# Substitutions in a nanobody against a Caldilineaceae KH domain protein

The target was a KH domain-containing protein from unclassified Caldilineaceae.

Target sequence: MSKHDVDSTIDRIGQLVTWVASTLAQHPDDVEVEAHQYDQDLEFNLLVHQEDMKFIIGRNGDNIRALRALVKASSTNPHAHVALHVDSWQEIGDGLTPTERGQDGQA

Starting nanobody, numbered sequentially along the chain: QVQLQESGGGLVQPGGSLRLSCTASESIDSIDFIGWYRQISGKERELVARINIKADTTDYSDSVKGRFTITRDNTKNTVYLQMNSLKRGDTAVYYCNAQYRRSDLKIHIWGQGTQVTVSS

Predicted structure:
């Protein structure tokens, strides 16, 4: 897979995940997506407000299962693994959302 | 997309030195951060040293300050990690990492890793 194909895949999947998560979220300003590239393999980490986890996951996991299926289908390299992980800001790091960091005026 | 290739790992005695190299496939001037992480067996990947390209500053973990130096050569699109006074606790796989943002997406690019073993 060429370098440009990987960049396009990252952009398309990143935009897809961001758009879907922001649409489902009640705190869309706290939606972030990180992409990690390991050679041909990609990992996307979706971070959301804790109150939005239920909307991302959905009843019986229906929403997150569908989103993972779309993410996998959006890959152009059949030999590459693409994974999606979802977490809340409150369960990682310092527990602050992007909005809370910006409201403090801290760098 | 930036691709990273590491080299320079190996076996060295305690107190010895090694120099790691990481070559980027594109100019490093477009990157926000570039540097080195390491994974000691059984532990999570941790920052060793990185350059904030736009601020032209460096950041080191406390465990390597005074012993390791990160530098760059923009003409070769290469970042170097000079590791002096190596200790057995520095044994790890060392990974080059580049970070940048595109739109609202934070992107991490990882190299394949190079083994550093400090043993007598």
């Amino acid at each position: 897979m060429s370098k440009h194909d990987v960049d396009s895949t990252i952009d398309r999947i990143g935009q897809l995940v961001t758009w879907v998560a922001s649409t489902l979220a009640q705190h869309p300003d706290d939606v972030e997506v990180e992409a990690h590239q390991y050679d041909q393999d990609l990992e996307f980490n979706l971070l959301v407000h804790q109150e939005d986890m239920k909307f991302i996951i959905g009843r019986n996991g229906d929403n997150i299962r569908a989103l993972r299926a779309l993410v996998k289908a959006s890959s152009t390299n059949p030999h590459a693994h693409v994974a999606l992980h979802v977490d809340s800001w409150q369960e990682i790091g310092d527990g602050l959302t992007p909005t809370e960091r910006g409201q403090d005026g801290q760098a | 997309q930036v691709q990273l290739q590491e080299s320079g790992g190996g076996l060295v005695q305690p107190g010895g030195s090694l120099r790691l190299s990481c070559t980027a496939s594109e100019s490093i001037d477009s990157i926000d951060f570039i540097g080195w992480y390491r994974q000691i067996s059984g532990k999570e990947r941790e920052l060793v040293a990185r350059i904030n390209i736009k601020a032209d500053t460096t950041d080191y973990s406390d465990s390597v300050k005074g012993r390791f130096t990160i530098t760059r050569d923009n003409t070769k699109n290469t970042v170097y990690l000079q590791m002096n006074s190596l200790k057995r606790g520095d044994t790890a796989v060392y990974y080059c990492n580049a970070q940048y943002r595109r739109s609202d997406l934070k992107i991490h690019i990882w190299g394949q890793g190079t083994q550093v073993t400090v043993s007598s």

All structures and outcomes here were computed, and none was measured.

## Tyr100Ser, Leu105Glu, Lys106Arg and Ile107Leu

Binding was evaluated for these CDR3 substitutions, which were predicted to hurt it severely. The mutant could not be placed reliably, so its contacts were unknown. In the starting baseline, Leu105 lay against target Ile10, Gly14, Val33 and Ala35. Glutamate plausibly suited that nonpolar patch poorly, though the other changes may have contributed.

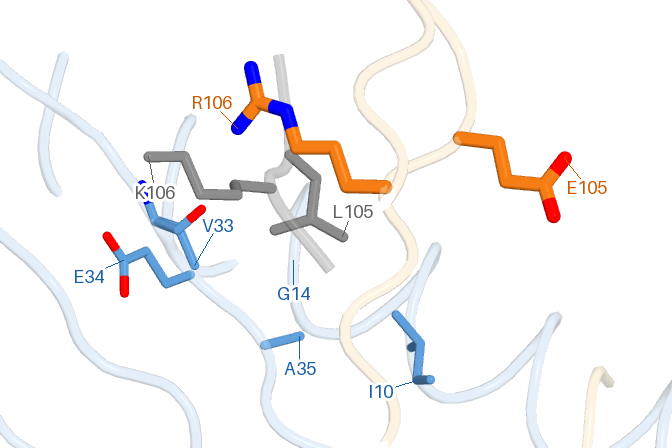
Lys106Arg and Leu105Glu are laid onto the earlier pose near target Ile10, Val33 and Glu34, with old side chains gray, new ones orange and target residues blue. Only one of the repeated predictions is pictured each time, with dashes for its possible hydrogen bonds; the text counts only contacts that most of the models share.

## Arg102Leu and Ile107Val

This form of the binder was predicted to grip the target more tightly and became the baseline. Arg102 had formed a salt bridge with target Asp11, whereas leucine nestled against Asp7, Ile10 and Asp11 on the target's helix. Val107 kept target Ile10 and added Ala35. Broader packing apparently outweighed the lost charge pair, although neither substitution was tested alone.

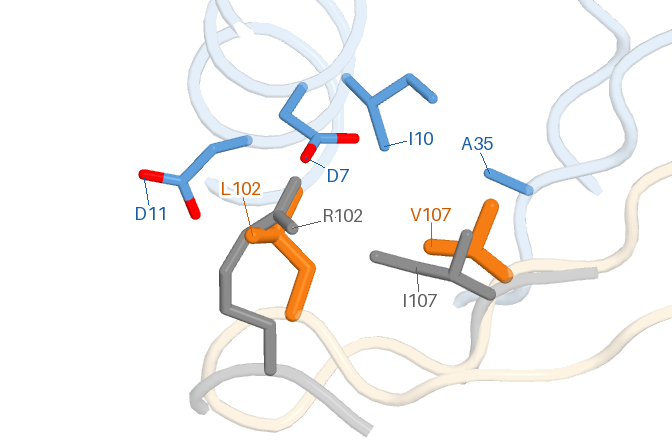
Arg102Leu and Ile107Val are shown with target Asp7, Ile10, Asp11 and Ala35.

## Ser30Gly, Tyr100Trp, Ser103Tyr and Leu105Arg

Predicted binding after these substitutions was far worse than that of the baseline. Tyr100 had hydrogen-bonded to and rested against target Asp7, but tryptophan made no lasting contact. Arg105 paired with target Asp11 while giving up Ile10, Val33 and Glu34, probably a poor exchange. Tyr103 leaned on target Asp11, and Gly30 in CDR1 lost only a marginal contact.

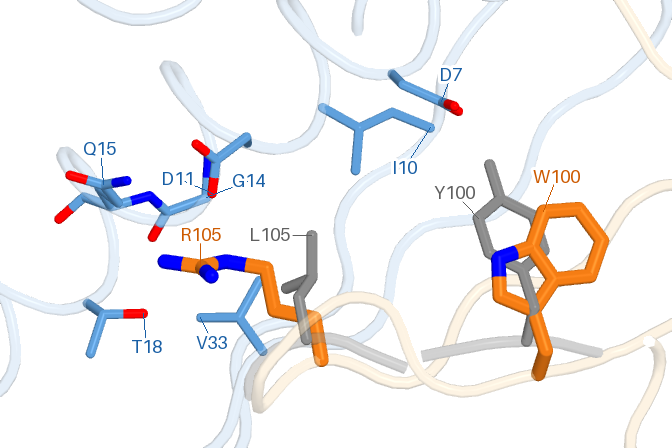
Leu105Arg and Tyr100Trp are shown with target Asp7, Ile10, Asp11, Gly14 and Val33.

## Tyr100Arg, Leu102Arg, Leu105Tyr and His108Leu

Per the model, this combination probably lowered affinity. Arg100 lost target Asp7 despite its complementary charge. Arg102 regained the salt bridge to target Asp11 and Tyr105 hydrogen-bonded to the same residue, but both left target Ile10, suggesting that polar bonds did not replace nonpolar cover. Leu108 preserved the backbone bonds to target Ala35 and Gln37.

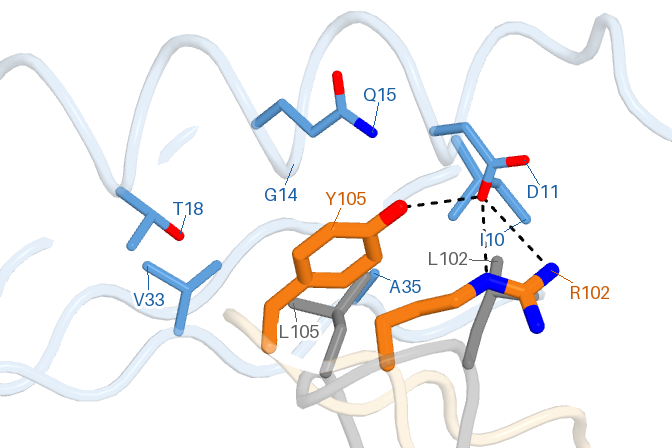
Leu105Tyr and Leu102Arg are shown with target Ile10, Asp11, Gly14 and Val33.

## Glu26Arg, Leu102Phe, Leu105Val and His108Gly

The bottom line on this mutant was much poorer predicted binding. No dependable pose emerged, so any explanation is tentative. His108 had rested on target His36 while its backbone paired with the target's strand, an arrangement that flexible glycine might loosen. Arg26 in CDR1 also put a positive charge where glutamate had grazed target Lys3.

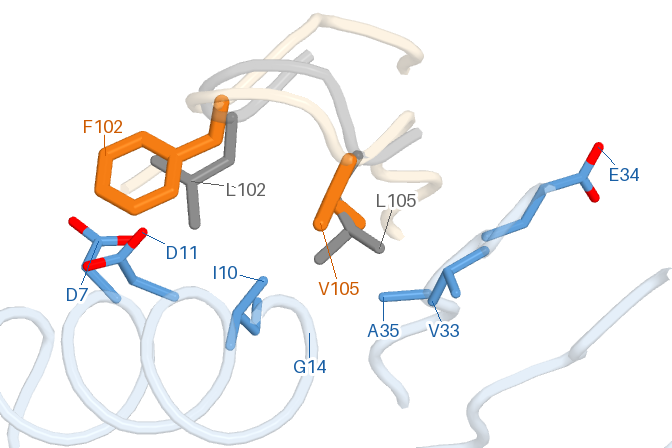
Leu105Val and Leu102Phe are shown with target Asp7, Ile10, Asp11, Gly14 and Val33.

## Lys106Ser and Ile109Thr

With these substitutions, the modelled association seemed to deteriorate. Ser106 kept the backbone bond to target Ala35 but lost lysine's packing and salt bridge with target Glu34, probably being too short and lacking the charge. Thr109 traded isoleucine's packing against target Gln37 for a hydrogen bond.

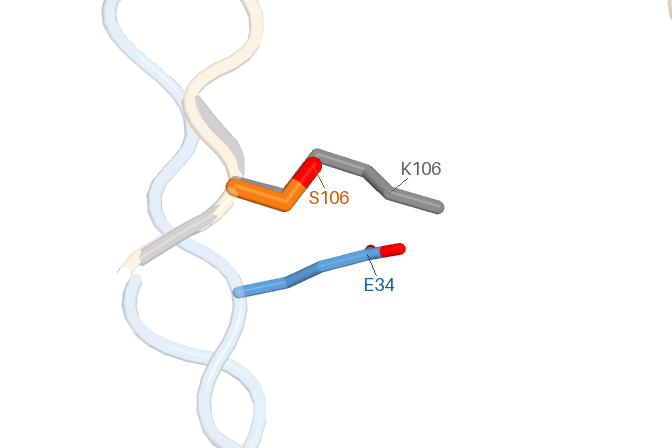
Lys106Ser is shown with target Glu34.

## Tyr100Phe and Lys106Tyr

When evaluated, this pair was predicted to hurt binding. Phe100, which lacks only tyrosine's hydroxyl, no longer held target Asp7, suggesting that the hydrogen bond anchored the ring. Tyr106 kept its backbone bond but lost target Glu34, so bulk did not appear to replace positive charge.

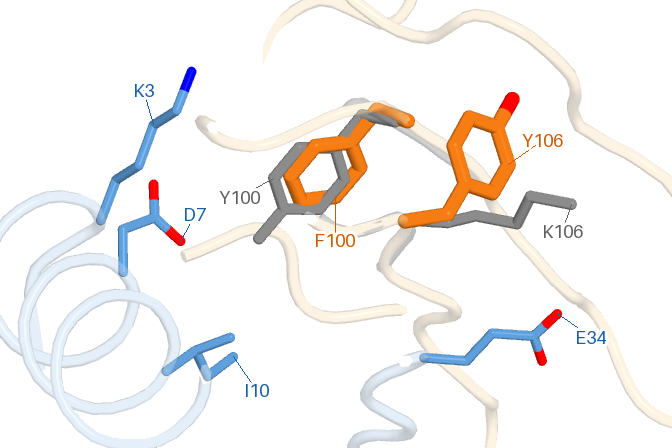
Lys106Tyr and Tyr100Phe are shown with target Lys3, Asp7, Ile10 and Glu34.

## Val107Ile and Ile109Val

This form was expected to grip the target less tightly. Restoring Ile107 kept target Ile10 but dropped Ala35, while Val109 still lay against target Gln37. The binder's first three residues also lost contacts with target Lys3 and Asp39. These small shifts did not establish which substitution mattered.

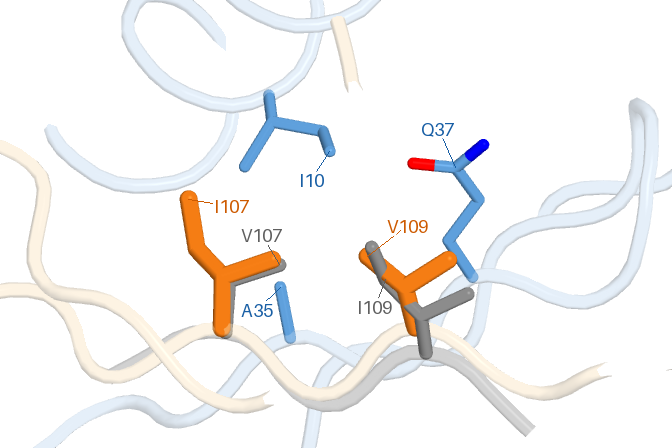
Val107Ile and Ile109Val are shown with target Ile10, Ala35 and Gln37.

## Tyr100Gly and Leu105Val

Computed binding for this mutant was worse than that of the baseline. Gly100 gave up target Asp7, and the shorter Val105 retained target Gly14, Val33 and Glu34 but no longer reached Ile10. New contacts from binder Gln1 to target Asp7 and binder Glu26 to target Lys3 apparently did not compensate.

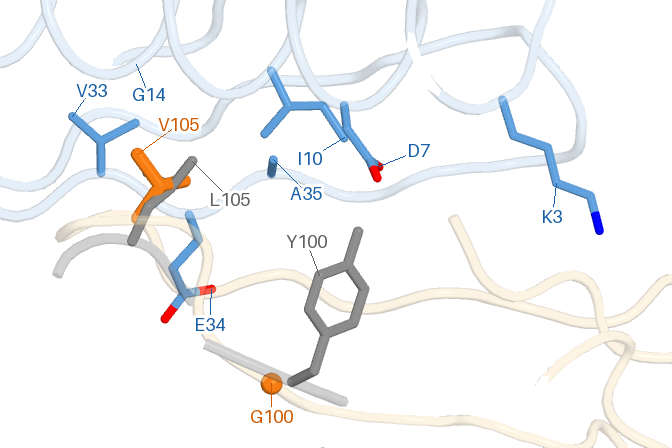
Leu105Val and Tyr100Gly are shown with target Asp7, Ile10, Gly14, Val33 and Glu34.

## Ser103Asn, Leu105Ile, Lys106Arg and His108Phe

According to the model, these substitutions probably boosted affinity, and all were carried into the baseline. Asn103 hydrogen-bonded to target Asp11, which serine had only brushed. Ile105 kept target Ile10 and Gly14 while exchanging Val33 and Glu34 for Asp11. Arg106 maintained the salt bridge to target Glu34, and Phe108 covered that residue as well as target His36. The gain may have come from adding contacts while preserving the nonpolar and charged ones, but no single substitution could be credited.

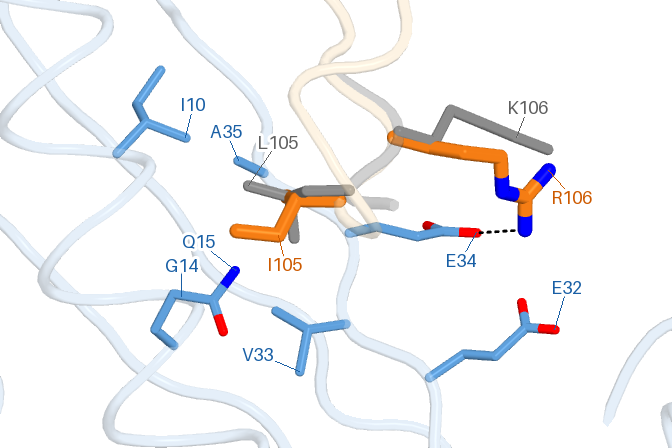
Leu105Ile and Lys106Arg are shown with target Ile10, Gly14, Val33, Glu34 and Ala35.

## Tyr100Asp and Phe108Leu

The net result for this pair was poorer predicted binding. Asp100 lost contact with target Asp7, whose like charge would tend to repel it. Leu108 kept the same partners as phenylalanine, so position 100 was the likelier cause, though a smaller side chain at 108 could also have mattered.

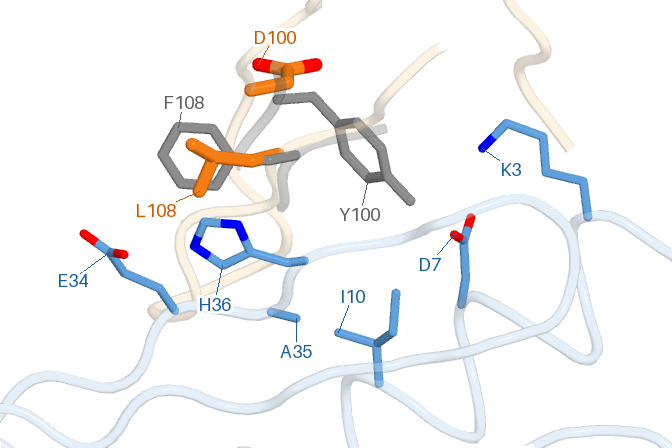
Phe108Leu and Tyr100Asp are shown with target Asp7, Glu34 and His36.

## Asp104Asn, Ile105Arg and Arg106Ser

With this set, the predicted association deteriorated sharply. The binder shifted, and none of the new residues held a consistent contact. Asp104 had only skimmed target Val33, so losing Ile105 from the helix and Arg106 from target Glu34 and Ala35 probably mattered more.

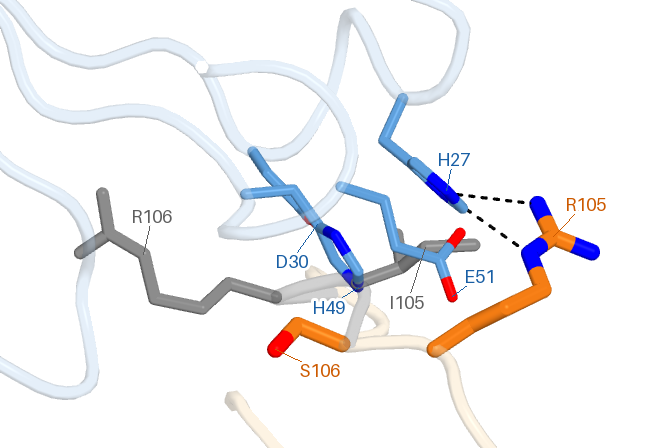
Ile105Arg and Arg106Ser are shown near target His27, Asp30, His49 and Glu51, with the old binder laid onto the new pose.

## Tyr100Trp and Ile109Arg

On evaluation, these substitutions hurt predicted binding. Trp100 again failed to engage target Asp7. Arg109 added a hydrogen bond to the packing that isoleucine had made with target Gln37, but the pose moved and the binder's N-terminus lost contacts with target Met1, Lys3 and Asp39.

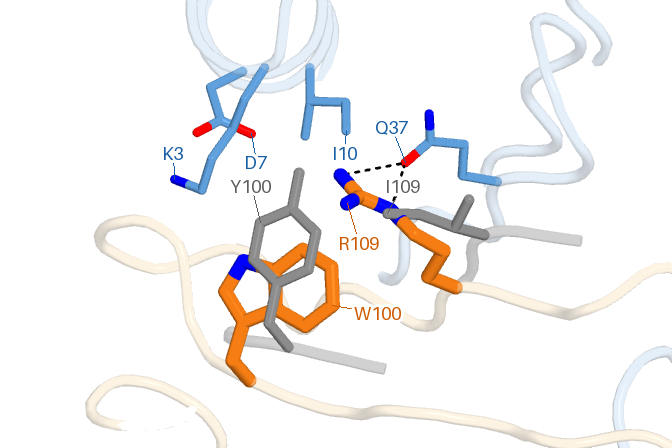
Ile109Arg and Tyr100Trp are shown with target Lys3, Asp7, Ile10 and Gln37.

## Glu26Gln, Tyr100Asn, Arg106Asn and Val107Tyr

This form was modelled as gripping the target far less tightly. Asn100 lost target Asp7, and Asn106 made backbone bonds but no salt bridge to target Glu34. Tyr107 touched target Ile10 and Ala35, yet binder Ile105 lost its hold on that isoleucine, possibly through crowding. Gln26 stayed against target Lys3.

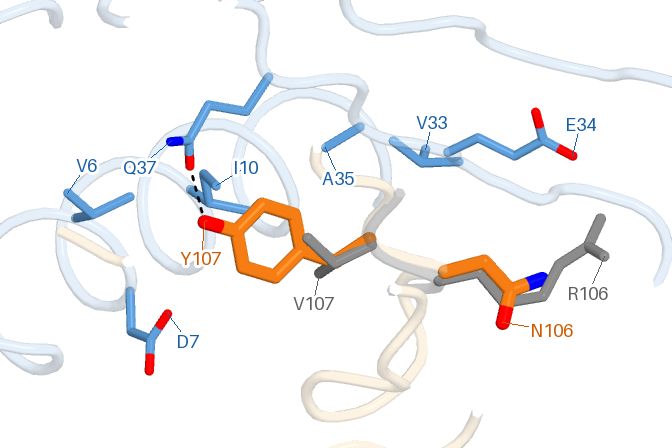
Arg106Asn and Val107Tyr are shown with target Ile10, Val33, Glu34 and Ala35.

## Ile31Phe, Ile34Met and Arg101Leu

Predicted binding after these substitutions was better than that of the baseline, and the mutant replaced it. Positions 31 and 34 in CDR1 and 101 in CDR3 had no persistent target contact before or after, so the contacts did not explain the gain. An effect on loop conformation was possible.

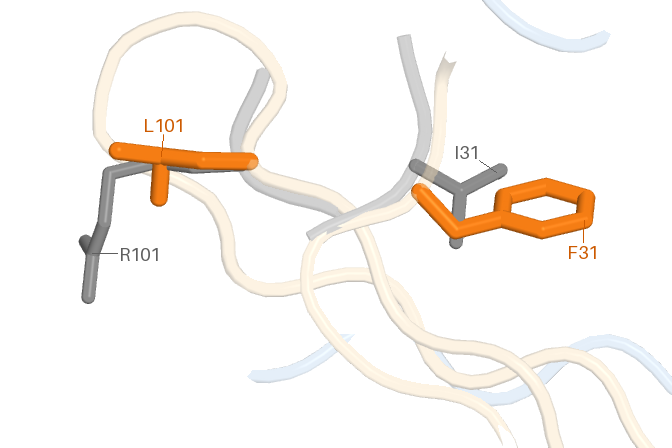
Arg101Leu and Ile31Phe are shown, with no target residue close enough to draw.

## Leu102Tyr and Asn103Leu

Per the model, this pair probably lowered affinity. Tyr102 retained target Asp7 and Asp11 but lost Ile10, while Leu103 touched target Asp11 without asparagine's hydrogen bond. Each side chain seemed less well matched to its part of the helix.

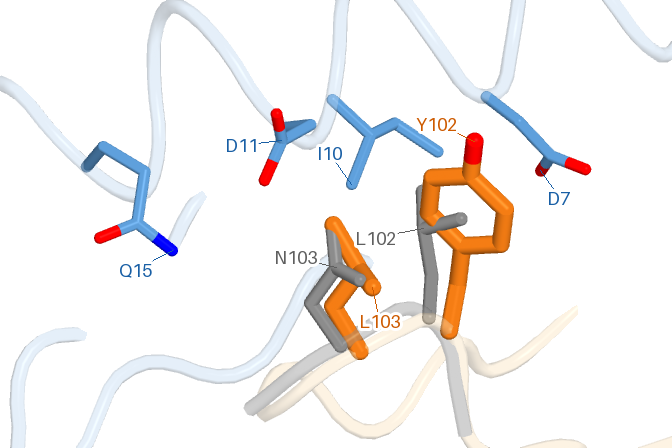
Leu102Tyr and Asn103Leu are shown with target Asp7, Ile10, Asp11 and Gln15.

## The resulting design

The best design combined Ile31Phe, Ile34Met, Arg101Leu, Arg102Leu, Ser103Asn, Leu105Ile, Lys106Arg, Ile107Val and His108Phe. It was predicted to bind far better than the starting nanobody, with a confidently modelled interface.

Final sequence: QVQLQESGGGLVQPGGSLRLSCTASESIDSFDFMGWYRQISGKERELVARINIKADTTDYSDSVKGRFTITRDNTKNTVYLQMNSLKRGDTAVYYCNAQYLLNDIRVFIWGQGTQVTVSS

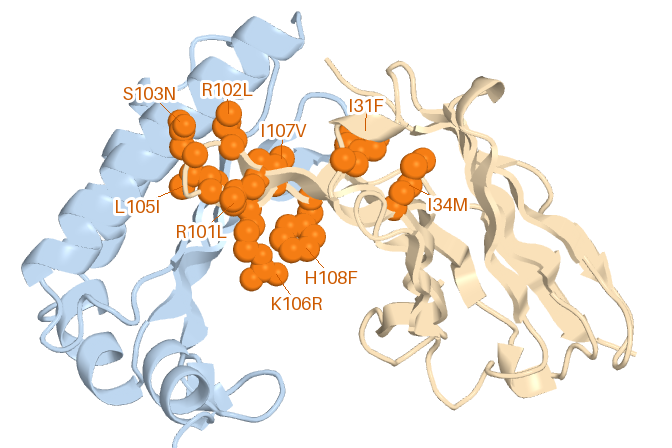
The whole final complex is shown with the target pale blue, the binder pale orange and side chains that differ from the start as orange spheres.

## What this target wants from a binder

The predictions favored a CDR3 that paired with the target's strand while covering the adjacent helix. The backbones of binder Arg106, Phe108 and framework Trp110 bonded to target Ala35 and Gln37. Over that strand, Phe108 and Trp110 lay against target His36, Trp110 also reached Tyr38, and Ile109 rested on Gln37.

On the helix, the predictions favored aliphatic side chains around target Ile10: leucine at binder position 102, isoleucine or leucine at 105, and valine at 107. The neighboring target aspartates suited neutral hydrogen-bond donors, with binder Tyr100 at Asp7 and Asn103 at Asp11. Position 106 favored lysine or arginine beside target Glu34, although the salt bridge was not evident in the final model.

Every mutant that replaced Tyr100 or Ile109, put a charge at 105, or removed the charge at 106 was predicted to bind worse. The predictions also argued against trading cover of target Ile10 for a polar bond to Asp11. Because substitutions always came in groups, each of these preferences remained an inference.